# Nanobody replacements against an Hpt domain-containing protein

The target is an Hpt domain-containing protein from *Phaeodactylibacter* sp.

Target sequence: MQHRYIQLDYLEKMAGGDPKTRREMLQMLAEELEKSGARLKTLREEQNQQELQWLCHHLKSTLSFVGNEQLAKTNKGLEQLLQQKTDFEPLIPLLFQIENLITKALQELLRELKRN

Starting nanobody binder, numbered sequentially: EVQLVESGGGLVQPGGSLRLSCAASGRTSSIKSMAWYRQAPGKGRELVAGIIRGRIINYADSVKGRFTISRDNAKNTLYLQMNSLRPEDTAVYYCVAVTKKVTFSELNDPGDIDYWGQGTLVTVSS

The two are predicted to dock like this:
């Protein structure tokens, strides 16, 4: 129980006890978080609501494996606001929160990968 | 070239079950990932379940615990067991294949899909 920002119970279940599958899932998850974090920052700076909505929608599966409930809830809330064509200003705090949580989760995933 | 042929769709009552099959043929050794997509009336295409890189299974939240994806490598056949069906599961279901390595997010993007089957209709009447 060395993690504050990830919870790997679902990932472990889906890996079925196979160490090779587990490592590949962790690697893929870290890769996805790195790409998505960078993409979120770019889209926030561009204020590209359409692409942000797409990204939030498609991150749901990734966030299920990350296991961070606050991150999943914030992503869902952001997706709902984007669907409502909300002004951009209310989105900014949620975007910074998601970007920070992704960064923290990524750091823990990378430490987990180094232990093997 | 890869061809994907779905079967097993039909009419079922809520709470019922169906099993979809997808036979892959052609250059099947080039396939890195396979998945099921669906498109409900008036809605976009959405990922239902996938097998990424031959071993990593992913499900949409709306089907977790009810649907099971599997593959028979000897027969090059992908399956989707659908249990506890609901009216919102009514859609055309597509078998898809990708020949490059993809992440969870990329498999969720229809634009990253290389091959689509013709689709099989599943109707769940309330």
């Amino acid at each position: 129980m060395q993690h504050r920002y990830i919870q790997l119970d679902y990932l472990e279940k889906m890996a079925g006890g196979d160490p090779k599958t587990r490592r590949e899932m962790l690697q893929m998850l870290a890769e996805e978080l790195e790409k998505s974090g960078a993409r979120l920052k770019t889209l926030r700076e561009e204020q590209n609501q359409q692409e942000l909505q797409w990204l939030c929608h498609h991150l749901k599966s990734t966030l299920s494996f990350v296991g961070n409930e606050q991150l999943a809830k914030t992503n869902k809330g952001l997706e709902q606001l984007l669907q409502q064509k909300t002004d951009f200003e209310p989105l900014i705090p949620l975007l910074f929160q998601i970007e920070n949580l992704i960064t923290k989760a990524l750091q823990e995933l990378l430490r987990e990968l180094k232990r093997n | 070239e890869v061809q994907l042929v779905e079967s097993g769709g039909g009419l079922v009552q809520p709470g019922g079950s169906l099993r979809l099959s997808c036979a892959a043929s052609g250059r099947t050794s080039s396939i890195k990932s396979m998945a099921w997509y669906r498109q409900a009336p008036g809605k976009g295409r959405e990922l239902v379940a996938g097998i990424i890189r031959g071993r990593i299974i992913n499900y949409a939240d709306s089907v977790k615990g009810r649907f099971t994806i599997s593959r028979d490598n000897a027969k090059n056949t992908l399956y989707l067991q659908m249990n506890s069906l609901r009216p919102e599961d009514t859609a055309v279901y597509y078998c898809v294949a990708v020949t490059k390595k993809v992440t969870f997010s990329e498999l969720n993007d229809p634009g990253d899909i290389d091959y689509w089957g013709q689709g099989t209709l599943v109707t769940v009447s309330s």

All structures and changes in binding here come from computation, not experiment.

## p.Phe104Ile, p.Glu106Arg and p.Asp109Thr

Binder Phe104 rests against target Met28, Leu29 and Phe65, binder Glu106 grazes target Lys35, and binder Asp109 meets target Trp54. How does replacing all three fare?

Predicted affinity is far lower, so the starting design remains the template for further candidates. No reliable pose emerges to show which replacement matters.

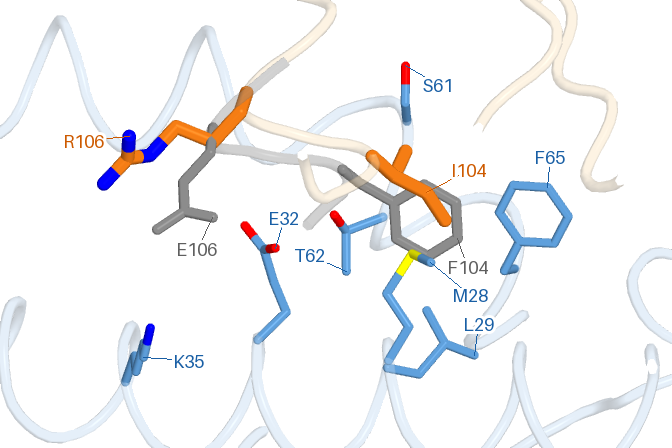
p.Phe104Ile and p.Glu106Arg near target Met28, Lys35 and Phe65, with old side chains gray, new ones orange and target residues blue. Here and below, any dashes link polar atoms that lie close in one sampled model; the text follows the consensus of the predictions, so the two can differ.

## p.Asn58Gln, p.Ser105Arg and p.Asp109Met

Binder Asn58 and Ser105 hydrogen-bond to target Ser61 and Glu32, respectively, while binder Asp109 touches target Trp54. What do longer side chains do?

This candidate is superior by the score and becomes the template. Gln58 keeps its hydrogen bond and reaches target Phe65. Arg105 forms a salt bridge with target Glu32 and lies along Leu55, His58 and Leu59, while Met109 covers target Trp54 and His58. Broader packing probably helps, though the contributions cannot be separated.

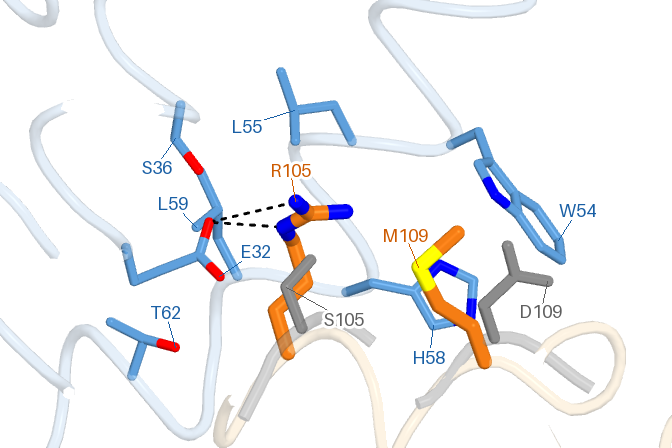
p.Ser105Arg and p.Asp109Met beside target Glu32, Trp54 and His58.

## p.Tyr59Asp and p.Thr103Glu

Binder Tyr59 contacts target Met14, and binder Thr103 hydrogen-bonds to target Glu32. What if both become acidic?

The pair is predicted to be highly deleterious and is dropped. The pose is uncertain, but Glu103 might repel target Glu31 and Glu32.

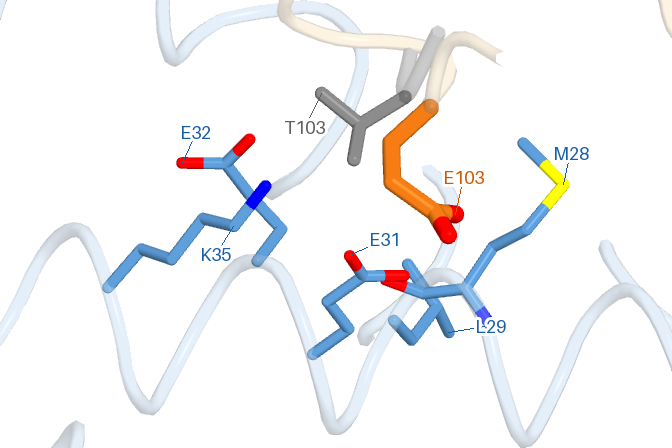
p.Thr103Glu overlaid on the template's pose near target Glu31 and Glu32.

## p.Ile56Gly, p.Thr103Asn and p.Arg105Ser

Binder Ile56 touches target Glu24 and Met25, while binder Thr103 and Arg105 both engage target Glu32. What follows from these replacements?

The candidate greatly underperforms in silico, and the template stays. No dependable pose results, but shortening positions 56 and 105 plausibly sacrifices packing and a salt bridge.

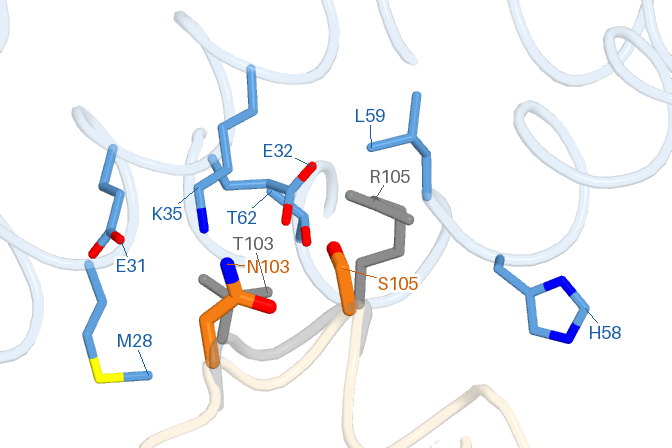
p.Arg105Ser and p.Thr103Asn overlaid on the template's pose near target Glu32 and His58.

## p.Tyr59Met and p.Phe104Ile

Binder Tyr59 meets target Met14, and binder Phe104 meets target Met28, Leu29 and Phe65. How does the design fare without these rings?

It is far inferior by the score and is set aside. With no trustworthy pose, contacts cannot explain why.

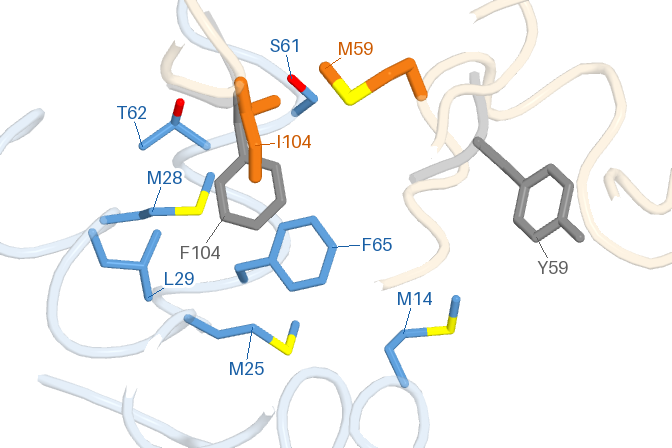
p.Phe104Ile and p.Tyr59Met overlaid on the template's pose near target Met14, Met28 and Phe65.

## p.Phe104Ile and p.Arg105Leu

Binder Phe104 occupies that same patch, and binder Arg105 pairs with target Glu32. What if both become branched and nonpolar?

Predicted affinity is higher, making this the template. Ile104 contacts target Met28, Ser61 and Phe65, Leu105 contacts target Trp54, Leu55 and His58, and both make backbone hydrogen bonds to target Glu32. Elsewhere, binder Arg53 gains a salt bridge to target Glu31, while binder Ile57 and Tyr59 leave target Met14.

Nonpolar packing can apparently substitute for the salt bridge at 105. Ile104 also appears in two rejected candidates, so its effect may depend on its neighbors, or their other replacements may be responsible.

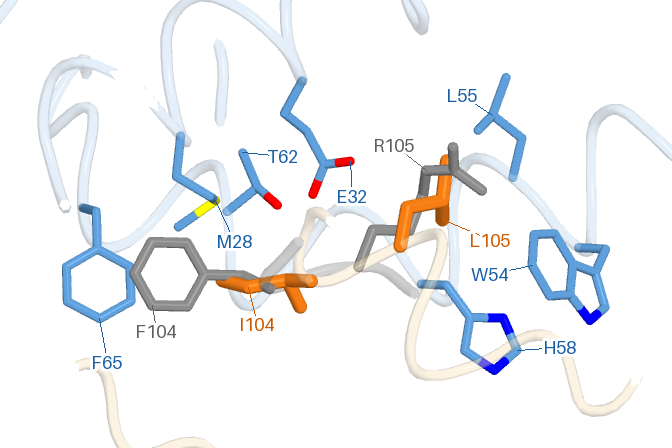
p.Arg105Leu and p.Phe104Ile among target Met28, Glu32, Trp54 and Phe65.

## p.Arg55Tyr and p.Ile56Tyr

Binder Arg55 forms a salt bridge with target Asp18 and a hydrogen bond with Thr21, while binder Ile56 sits against target Glu24, Met25 and Met28. What do two tyrosines do?

They are predicted to be severely damaging and are not kept. Tyr55 contacts target Glu24 and Met25, and Tyr56 shifts to target Phe65. Losing the salt bridge and the isoleucine's fit probably outweighs these new contacts.

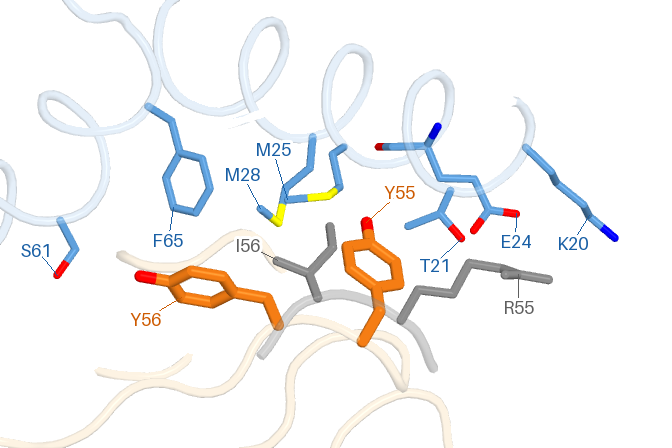
p.Arg55Tyr and p.Ile56Tyr near target Glu24, Met25 and Phe65.

## p.Asn108Tyr

Binder Asn108 leans on target His58. How does an aromatic ring compare?

Predicted affinity is much lower, so Asn108 stays. The pose is unresolved, but tyrosine may be too bulky here.

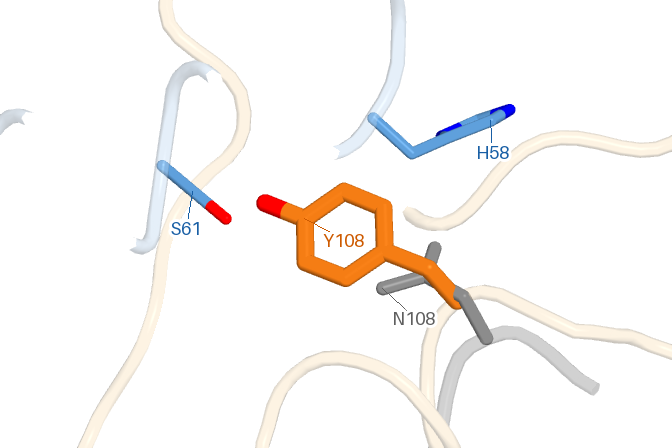
p.Asn108Tyr beside target His58 and Ser61.

## p.Met109Asp

Binder Met109 lies against target Trp54. What happens when the original aspartate returns?

The reversion is predicted to be strongly deleterious, leaves no convincing pose and is discarded. Methionine's flexible, nonpolar chain likely suits the indole ring better than a carboxylate, which is costly to shield from water.

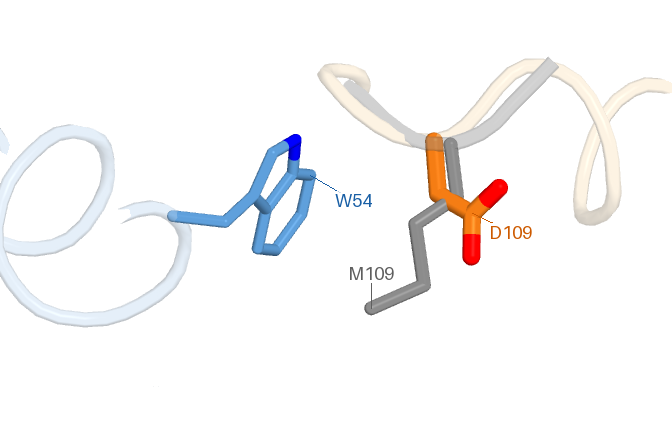
p.Met109Asp overlaid on the template's pose beside target Trp54.

## p.Ile104Asn

Binder Ile104 touches target Met28, Ser61 and Phe65. What does a polar residue of similar size do?

It underperforms by a wide margin in silico, so Ile104 remains. No pose is reliable, but an amide probably finds too few hydrogen-bond partners on this largely hydrophobic patch.

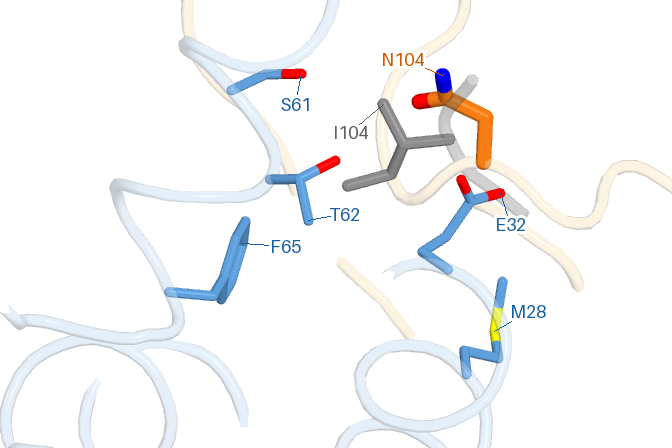
p.Ile104Asn near target Met28, Ser61 and Phe65.

## p.Ile104Phe, p.Asn108Tyr and p.Met109Asp

Binder Ile104, Asn108 and Met109 touch the target's Met28 patch, His58 and Trp54, respectively. How does changing them together turn out?

The candidate is far inferior by the score and is dropped. It adopts a different pose: Phe104 packs broadly around target Met28 and Phe65, Tyr108 moves to target Met14, and Asp109 has no lasting contact. The last two replacements, each damaging alone in prediction, are the likely causes.

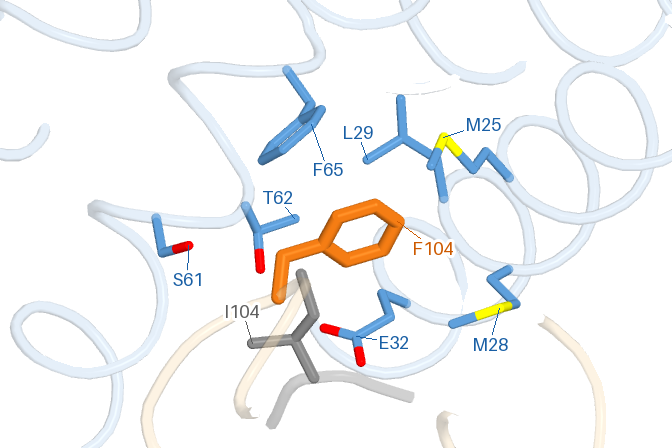
p.Ile104Phe among target Met28, Leu29, Ser61 and Phe65.

## p.Gln58Leu, p.Ile104Phe and p.Asp112Asn

Binder Gln58 hydrogen-bonds to target Ser61, binder Ile104 meets target Met28 and Phe65, and binder Asp112 has no consistent target partner. What does this combination yield?

Predicted affinity is lower, and the template stands. Leu58 touches target Ser61 and Phe65 without the hydrogen bond, Phe104 reaches target Leu29, and Asn112 stays unengaged. Binder Arg53 and Arg55 switch their salt bridges from target Glu31 and Asp18 to Glu24. The lost bond or this rearrangement could be responsible.

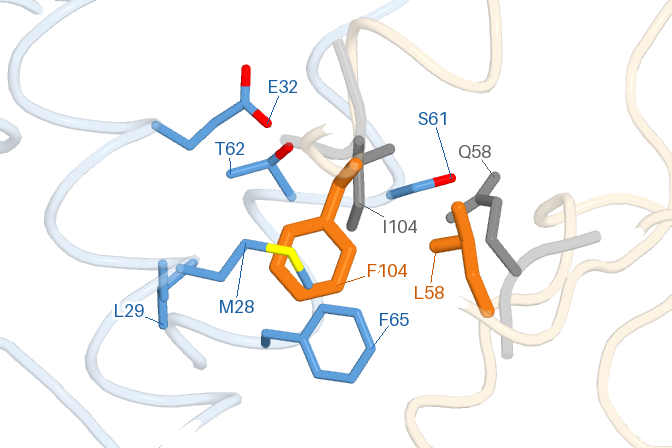
p.Ile104Phe and p.Gln58Leu near target Met28, Ser61 and Phe65.

## p.Gln58Asn and p.Val102Asn

Binder Gln58 hydrogen-bonds to target Ser61, while binder Val102 only brushes target Met28. What if both become asparagine?

The pair is predicted to be very damaging and is rejected, with no clear pose to explain it. Asn58 reaches target Ser61 in the starting design, so its shorter length is not necessarily the cause.

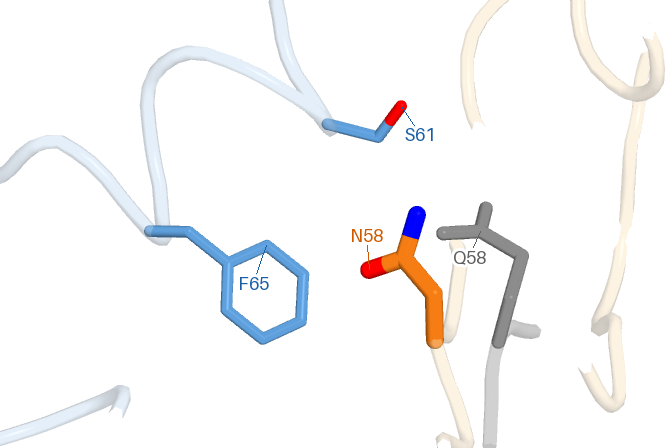
p.Gln58Asn beside target Ser61 and Phe65.

## p.Ile56Tyr, p.Thr103Ile and p.Leu105Ile

Binder Ile56 contacts target Glu24, Met25 and Met28, binder Thr103 hydrogen-bonds to target Glu32, and binder Leu105 meets target Trp54, Leu55 and His58. How does this trio fare?

It greatly underperforms in silico, leaving the template unchanged. The pose is indeterminate, but added bulk at 56 or the missing hydroxyl at 103 could matter.

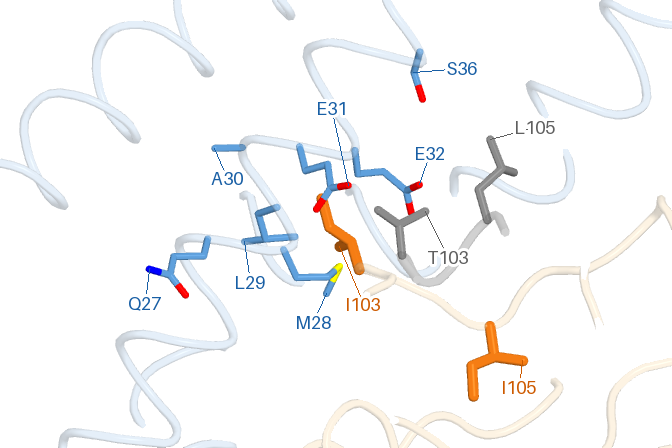
p.Thr103Ile and p.Leu105Ile overlaid on the template's pose near target Met28, Glu31 and Glu32.

## p.Leu105Ile

Binder Leu105 rests on target Trp54, Leu55 and His58. What does moving its branch point do alone?

The replacement is predicted to be beneficial and enters the template. Ile105 keeps those contacts and the backbone hydrogen bond, and adds packing against target Glu32 and Leu59, suggesting a closer fit. The previous candidate's loss therefore probably involves its other replacements.

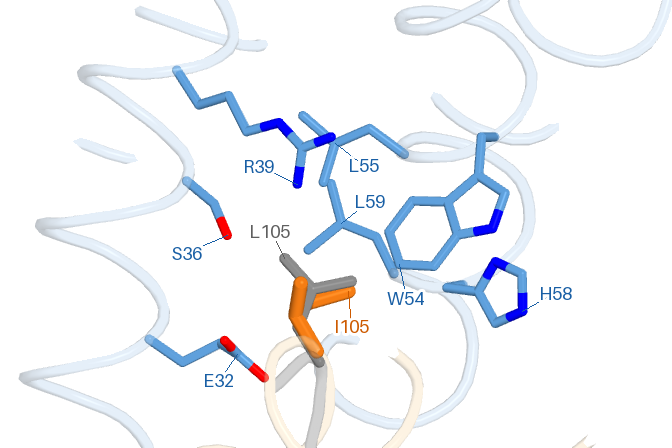
p.Leu105Ile among target Glu32, Trp54, Leu55, His58 and Leu59.

## p.Ile104Arg, p.Asn108Tyr and p.Met109Trp

Binder Ile104 meets target Met28 and Phe65, while binder Asn108 and Met109 together cover target Trp54 and His58. What do larger residues do?

Predicted affinity is far lower, and the template is retained. No credible pose forms, possibly because of buried charge at 104 or crowding at 108 and 109.

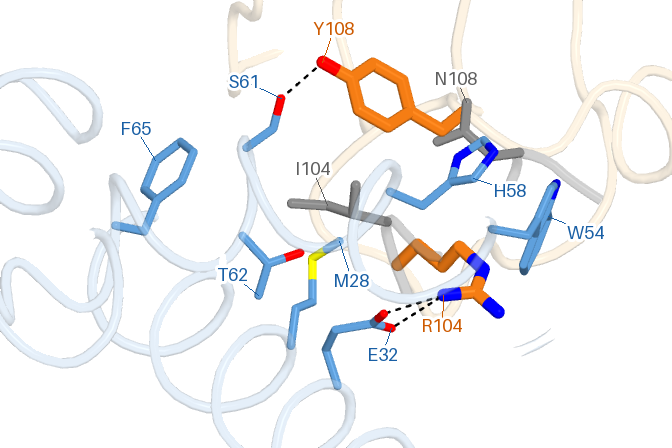
p.Ile104Arg and p.Asn108Tyr near target Met28, His58 and Phe65.

## The design with p.Asn58Gln, p.Phe104Ile, p.Ser105Ile and p.Asp109Met

The best design carries these four replacements. It is far superior to the start by the score, and its interface is modelled with confidence.

Final sequence: EVQLVESGGGLVQPGGSLRLSCAASGRTSSIKSMAWYRQAPGKGRELVAGIIRGRIIQYADSVKGRFTISRDNAKNTLYLQMNSLRPEDTAVYYCVAVTKKVTIIELNMPGDIDYWGQGTLVTVSS

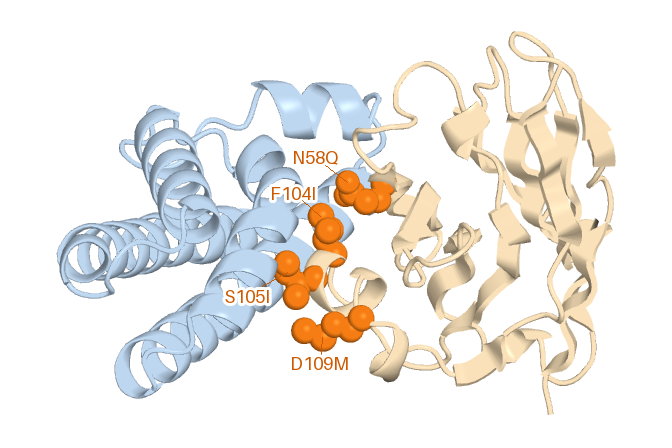
The final complex, with the target pale blue, the binder pale orange and side chains that differ from the start as orange spheres.

The predictions favor a nonpolar center in the binder's CDR3 loop: Ile104 on target Met28 and Phe65, Ile105 against target Trp54, Leu55, His58 and Leu59, and Met109 on target Trp54. In CDR2, binder Ile56 extends this packing to target Met25.

They also favor polar partners around that center. Binder Thr103 and the backbone at 104 and 105 hydrogen-bond to target Glu32, and binder Gln58 to target Ser61. Binder Arg53, Arg55 and Glu106 pair with target Glu31, Asp18 and Lys35, respectively.

The clearest things to avoid in the binder, each predicted to be deleterious alone, are asparagine at 104, tyrosine at 108 and aspartate at 109. Replacing Ile56 or Thr103 also looks unfavorable, though that evidence comes only from combined replacements.